Substitutions in a nanobody designed against PqqD

The target is coenzyme PQQ synthesis protein D (PqqD) from Salinibacter.

Target sequence: METTMIDESSVVVAADHQTSTEVDGESVILDLEEGVYYGLNPMGARIWSKIQEPTAVEEITGAITAEYDVSAERCREDVLSLLRDLKENELIEIAE

Starting nanobody, numbered sequentially along the chain: QVQLVESGGGSAQPGGSLRLSCAVSGSLTDNFIAGWFRQAPGKQRELVARIDSRTGETNYADSVKGRFTISRDNGWNTVYLQSNSLKPEDSAVYYCNVEDFFPSGLLPRIYWGQGTQVTVSS

The two are predicted to dock like this:
Amino acid sequence: METTMIDESSVVVAADHQTSTEVDGESVILDLEEGVYYGLNPMGARIWSKIQEPTAVEEITGAITAEYDVSAERCREDVLSLLRDLKENELIEIAE
Amino acid sequence: QVQLVESGGGSAQPGGSLRLSCAVSGSLTDNFIAGWFRQAPGKQRELVARIDSRTGETNYADSVKGRFTISRDNGWNTVYLQSNSLKPEDSAVYYCNVEDFFPSGLLPRIYWGQGTQVTVSS
Repeated sequence: METTMIDESSVVVAADHQTSTEVDGESVILDLEEGVYYGLNPMGARIWSKIQEPTAVEEITGAITAEYDVSAERCREDVLSLLRDLKENELIEIAE
Repeated sequence: QVQLVESGGGSAQPGGSLRLSCAVSGSLTDNFIAGWFRQAPGKQRELVARIDSRTGETNYADSVKGRFTISRDNGWNTVYLQSNSLKPEDSAVYYCNVEDFFPSGLLPRIYWGQGTQVTVSS
């Protein structure tokens, strides 16, 4: 029920039971245990690329804000929201 | 778990019509995009038509505009592709597709059907 609290100090990393590929700046994730596909648009693919190693959320938001013409607050909200969806689907882990 | 099963494929003469159906089982969120793709031998899979569940907005490949119409029943139990004025170039395996979005709107779970063959005689 309650999602583990992910905030800017959290360290996240992609789960082991998936594989992904990138085509034209978008990514497709295959959950190897469930056999289910997920898609990521260009911004989502960029975020995903940064968490193939344990990475702090604030580092992710910093990099994305530098690359896109959006406010830091909107970027933070989008990054946190996506990470929570990924966690709910067991596609990432919190490393701390 | 969502499953998609296409039907309604078959043979047609040039200028003819076929209505493809995609039976959707399982539960979708309230934010998804349903669509049809096709793939001819030796070619990449291409988008044919899509419909957004929240806005009702439709999009079509240029090659089918004015000839094909995507639609659905009220409960989204079936998604349709009405394919009129068929041409030999429309021959392909047609696939139903659903992208079902989680709350961020940035992470669709992607489902595909098994495909149904459409063959238009030359």

Every structure and every effect on binding described here is a computed prediction, presumably a sensible guess, and none has been measured.

We begin with L106S in the binder's CDR3 loop, where the leucine rests against D78 and L82 on a target helix. Predicted affinity falls sharply. The serine only grazes target G39 and L82, and its neighbours shift too: binder S104 loses its contact with target S81 and its backbone hydrogen bond to target D85, and binder R109 loses its hydrogen bond to target Y38. In this starting loop, the leucine probably helps hold the surrounding residues in place. The starting design remains the incumbent, the best design so far, on which the next step is built and against which it is judged.

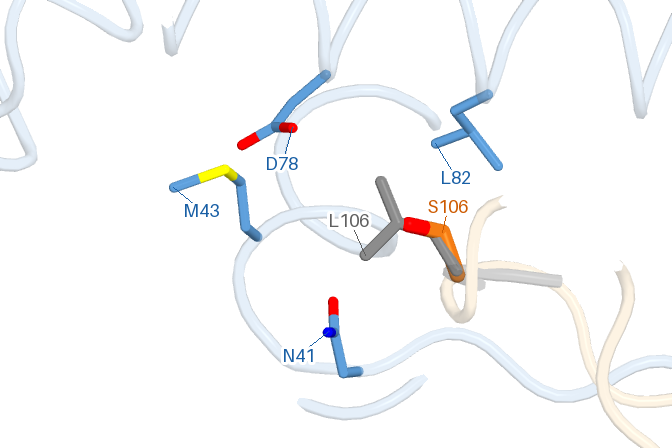
L106S, with the old side chain in gray, the new one in orange, and target N41, M43, D78 and L82 in blue. Dashes in these pictures mark polar contacts in a single prediction; the description keeps to bonds found in a majority of the models.

The next step is S104G. This serine lies against target S81 and hydrogen bonds to target D85 through both backbone and side chain. Computed binding goes down steeply, and the variant cannot be placed on the target with confidence. Glycine has no hydroxyl to offer the aspartate and makes the backbone more flexible, and either could unsettle the loop.

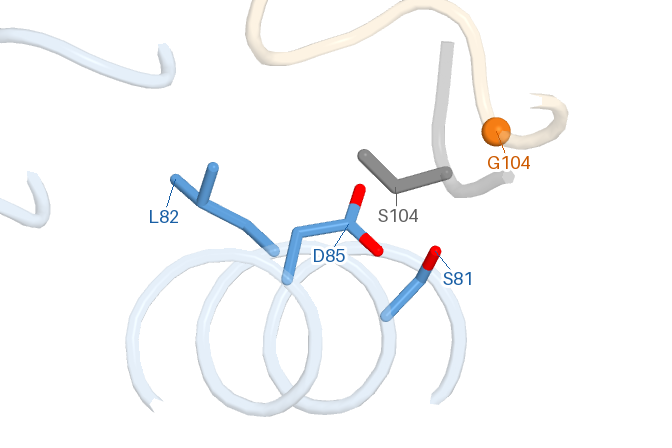
S104G, with target S81, L82 and D85.

F102Y adds a hydroxyl to a binder ring that sits against target D85 and N89. The substitution is expected to hurt badly. No reliable bound arrangement emerges, so there are no new contacts to inspect. One possibility is that the tip of the ring has neither the room nor a suitable partner for a polar group.

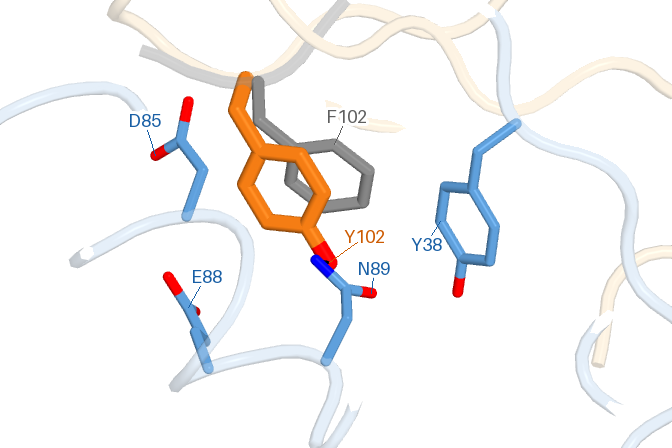
F102Y beside target Y38, D85, E88 and N89.

L107E replaces a leucine nestled among target Y38, L40, L82, D85 and L86, where a strand meets a helix. The modelled interface deteriorates severely, and the binder's placement becomes uncertain. This pocket is mostly hydrophobic, so a glutamate would probably give up its water for little return, while bringing a negative charge close to target D85.

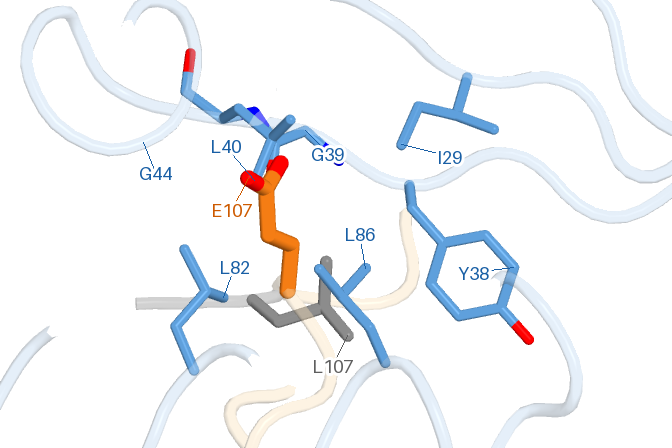
L107E laid onto the earlier design's pose, with target residues including Y38, L40, L82 and L86.

With I110T we move to the target's strand. The isoleucine makes a backbone-to-backbone hydrogen bond with target Y37 and leans on both Y37 and Y38. Predicted affinity falls a long way, and no convincing complex is found. Threonine keeps the branched shape that suits a strand but is smaller and more polar, which suggests that nonpolar contact with the tyrosines matters here.

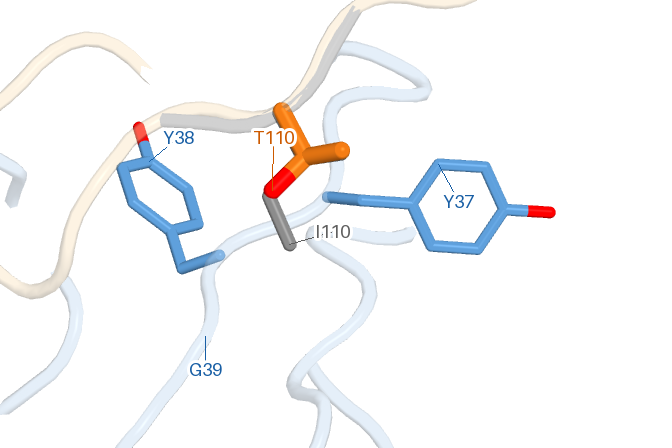
I110T superimposed on the earlier design's pose, with target Y37, Y38 and G39.

E99L changes a residue near the start of CDR3 that has no consistent contact with the target. Computed binding goes up. The leucine makes no lasting contact either, so the contacts do not explain the gain, although an effect on the loop's own shape is conceivable. The E99L design becomes the incumbent.

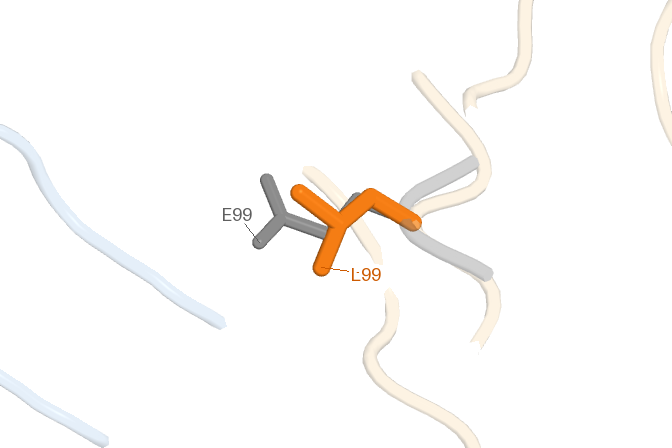
E99L, with no target residue near enough to be drawn.

Next comes P108S. The proline touches target G39 and shares a backbone hydrogen bond with it. The modelled interface improves greatly. Serine keeps that bond while giving up the packing, and the gains appear nearby: binder L106 now touches target N41 and forms a backbone-to-backbone hydrogen bond with it, and binder S104 reaches target L82. Binder R109, meanwhile, loses its hydrogen bonds to target Y38 and N89. Removing the rigid proline ring plausibly lets the loop follow the target's backbone further. E99L/P108S is carried forward as the incumbent.

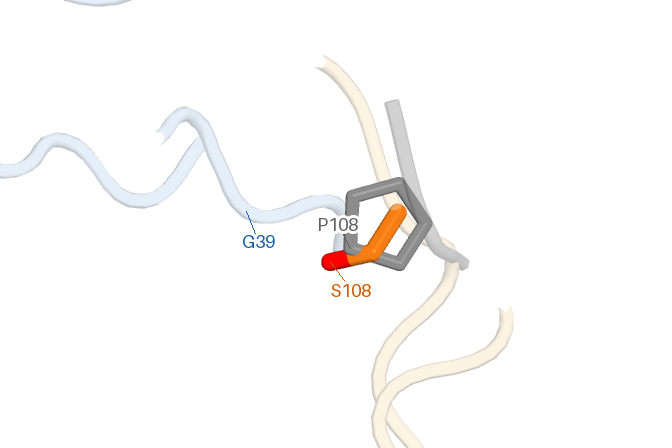
P108S next to target G39.

L106I moves the branch point of a side chain that now contacts target N41, M43, D78 and L82. Predicted affinity is essentially unchanged. Isoleucine meets the same residues and retains the backbone bond to target N41, so this site seems indifferent to the difference in shape. The incumbent keeps its leucine.

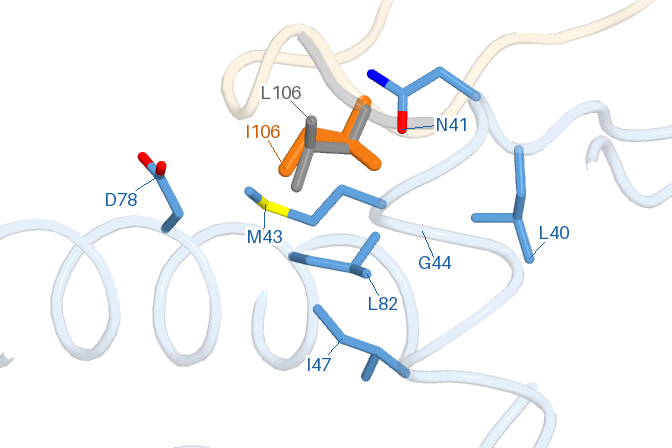
L106I among target residues including N41, M43, D78 and L82.

F102G removes the ring that, in the incumbent, lies against target Y38, D85 and N89. Computed binding goes down by a wide margin. The glycine has no stable contact with the target. Binder P103 comes to rest on target D85 and binder R109 forms a salt bridge with it, but contacts with target V36, N41 and L82 are lost elsewhere in the loop. Taken with F102Y, this suggests a site that favors a plain phenyl ring, whose loss a new salt bridge does not make up for.

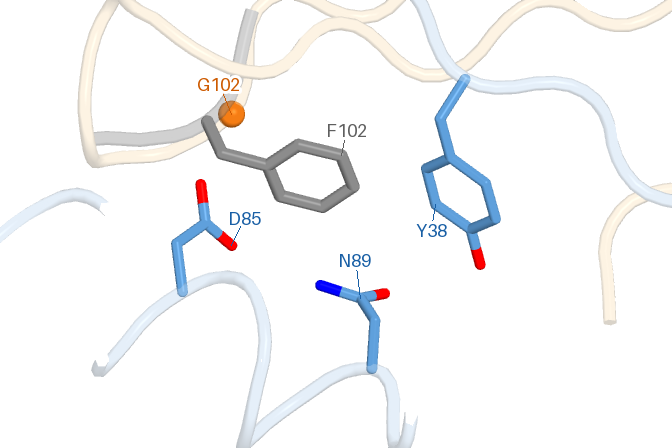
F102G, with target Y38, D85 and N89.

L107R puts a long, positively charged side chain where the leucine touches target Y38, L40, D85 and L86. This is expected to hurt greatly, and the prediction settles on no trustworthy binding mode. Arginine could in principle pair with target D85, yet both signs of charge have now fared poorly here. The likely common cause is the cost of burying a charge in a largely nonpolar pocket.

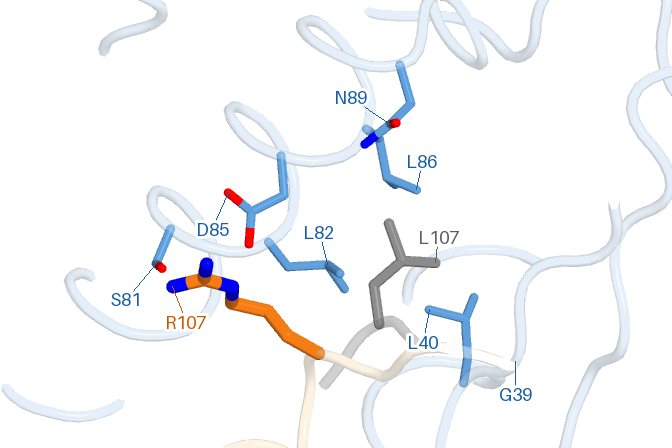
L107R amid target residues including L40, L82, D85 and L86.

In P103R, the outgoing proline only brushes target S81 and D85. Computed binding holds about level. The arginine stays just as marginal to the same residues, with no salt bridge to the aspartate. This side chain probably contributes little to the interface, and a nearby opposite charge does not guarantee an interaction. The incumbent stands.

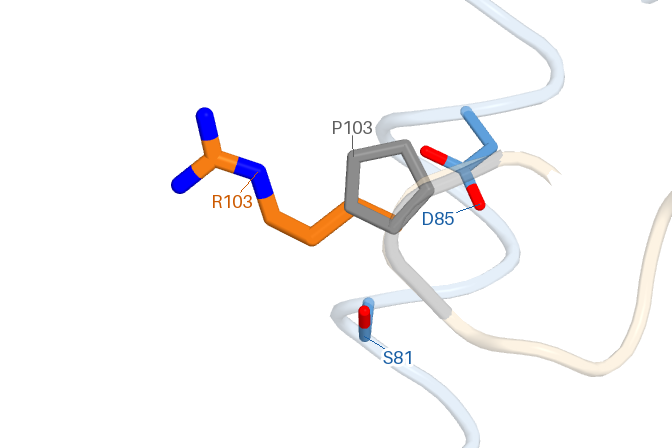
P103R near target S81 and D85.

L106F brings an aromatic ring to the leucine's place against target N41, M43, D78 and L82. The modelled interface is about as good as before. Phenylalanine preserves those contacts and the backbone bond, and also reaches target G44. The site appears to have room for more bulk without rewarding it, and the substitution is not kept.

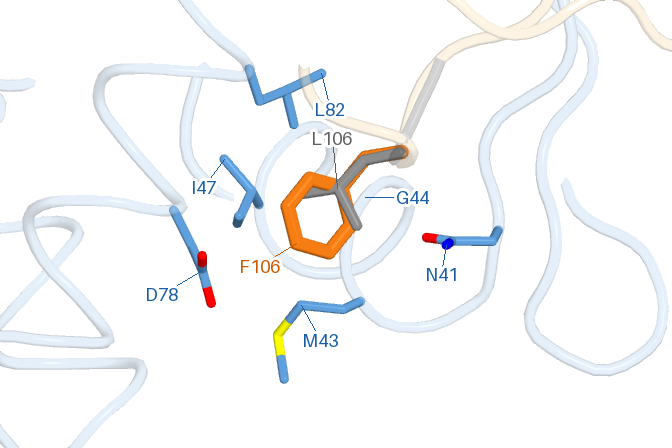
L106F, with target N41, M43, G44, I47, D78 and L82.

L106P swaps the same leucine, with the same contacts, for a residue whose side chain closes onto its own backbone. Predicted affinity falls. Proline keeps the backbone bond to target N41 and still touches N41 and L82, but no longer reaches target M43 or D78, while binder R109 regains its hydrogen bond to target N89. The shorter reach need not be the cause, since proline's restricted backbone may itself suit this stretch of the loop poorly.

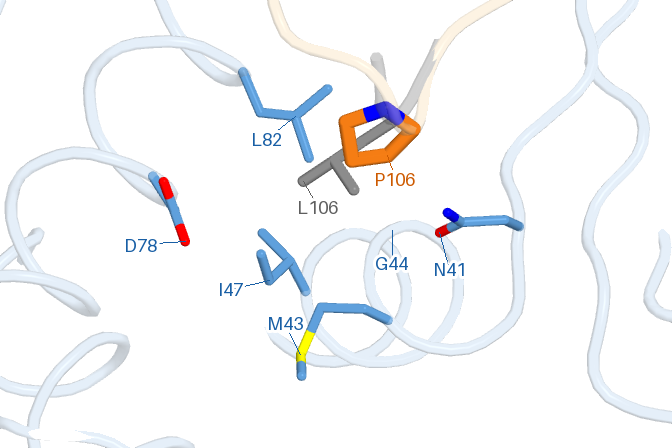
L106P facing target N41, M43, G44, I47, D78 and L82.

One residue earlier, G105P replaces a glycine that makes only glancing contact with target N41 and D85. The modelled interface deteriorates. The proline just skims target N41, and although neighbouring residues gain contacts with target G44, L82 and N89, binder S104 loses its side-chain hydrogen bond to target D85. Glycine can adopt backbone angles closed to proline, and these may be what aim the serine at its partner.

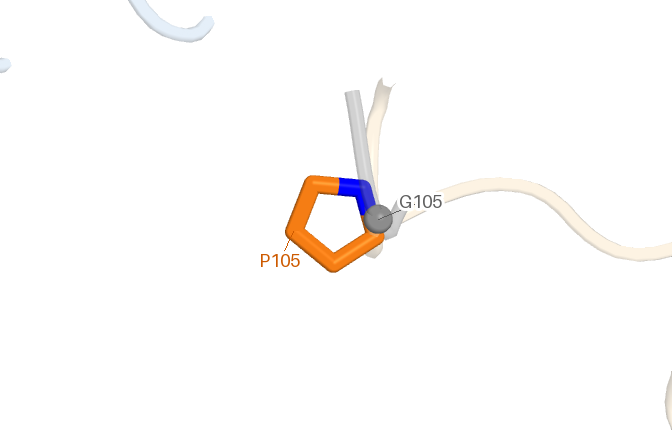
G105P, with no target residue within drawing distance.

I110G strips away a side chain that now contacts target V28, Y37, Y38 and G39, at a position whose backbone bonds to Y37. Computed binding goes down heavily. The backbone bond survives but the residue's packing is gone, and binder N97 and W112 now hydrogen bond to target Y37, with W112 also lying against it. As with threonine, the likely problem is lost hydrophobic contact with the strand, which hydrogen bonds apparently do not replace.

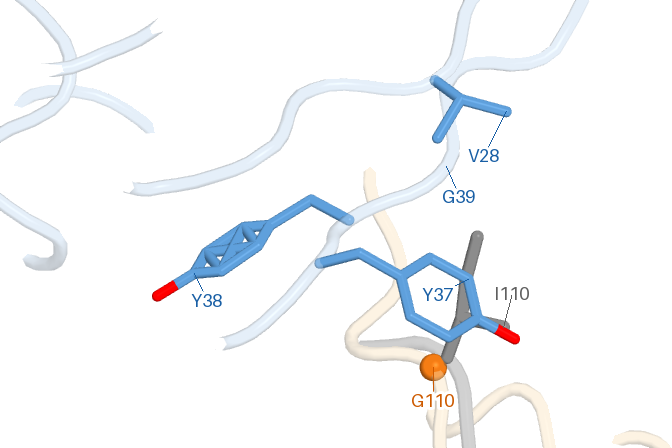
I110G alongside target V28, Y37, Y38 and G39.

L106S is now made in the E99L/P108S incumbent, where the leucine touches target N41, M43, D78 and L82 and bonds to the backbone of N41. It is expected neither to help nor to hurt appreciably, so the incumbent stays. Serine retains the backbone bond, adds a side-chain hydrogen bond to target N41 and touches target L82, while binder L107 gains contact with target L91.

The same substitution is very costly in the starting design. A reasonable inference is that the backbone bond to target N41, which appears with P108S, now secures this position and makes its side chain less important. The effect of a substitution depends on the design it is made in.

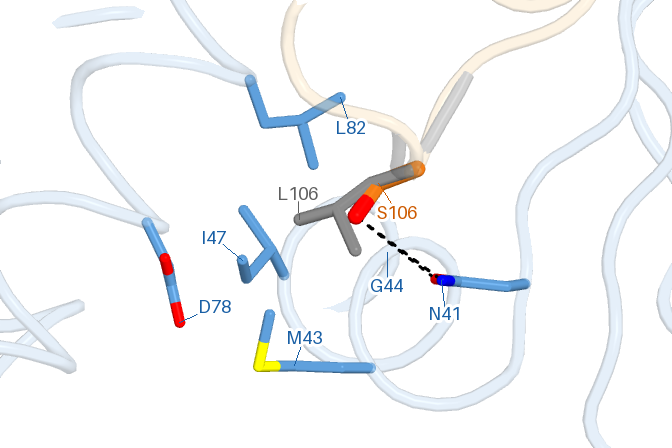
L106S in the E99L/P108S design, with target N41, M43, G44, I47, D78 and L82.

L107T places a smaller, uncharged residue where the leucine meets target Y38, L40, D85 and L86. Predicted affinity falls steeply. Threonine hydrogen bonds to the backbone of target G39 and touches target L82 and D85, but loses Y38, L40 and L86. Avoiding charge is therefore not enough, and the pocket probably needs to be filled by a nonpolar side chain.

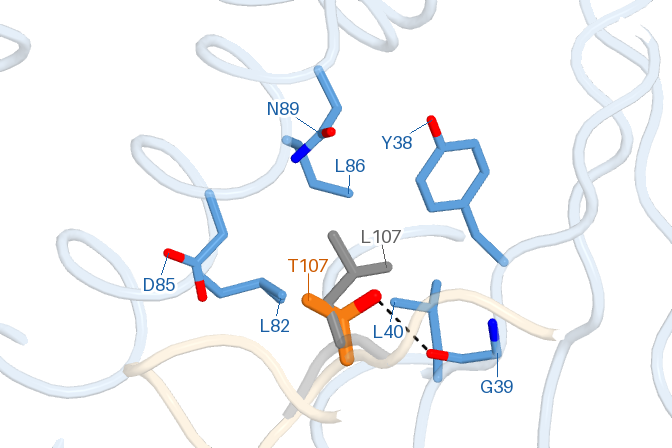
L107T surrounded by target Y38, G39, L40, L82, D85, L86 and N89.

The best design overall is E99L/P108S. Its predicted affinity is far above that of the starting nanobody, and its interface is modelled with confidence.

Final sequence: QVQLVESGGGSAQPGGSLRLSCAVSGSLTDNFIAGWFRQAPGKQRELVARIDSRTGETNYADSVKGRFTISRDNGWNTVYLQSNSLKPEDSAVYYCNVLDFFPSGLLSRIYWGQGTQVTVSS

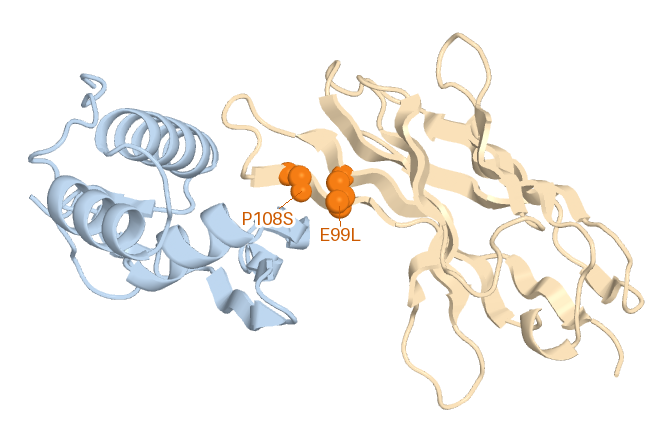
The whole final complex, with the target in pale blue, the binder in pale orange, and the substituted side chains L99 and S108 as orange spheres.

The predictions favor a CDR3 that pairs its backbone with the target's strand and adjoining loop while presenting side chains to the neighbouring helix. Binder I110, S108 and L106 make backbone hydrogen bonds to target Y37, G39 and N41 respectively, and binder R109 lies against target V36 and Y38. Serine is much preferred to proline at binder position 108, and proline is also disfavored at 105 and 106.

Among the side chains tested, F102, S104, L107 and I110 carry the modelled interface. The predictions favor phenylalanine at 102 against target Y38, D85 and N89, a small hydrogen bond donor at 104 for target D85, leucine at 107 in the pocket lined by target Y38, L40 and L86, and a sizeable hydrophobic residue at 110 over the target's tyrosines. They argue against tyrosine or glycine at 102, glycine at 104, charged or small polar residues at 107, and smaller residues at 110. There is more freedom at binder position 103, which accepts arginine, and at 106, which accepts isoleucine, phenylalanine or serine once its backbone is paired. Leucine is favored over glutamate at 99, for reasons the contacts do not reveal.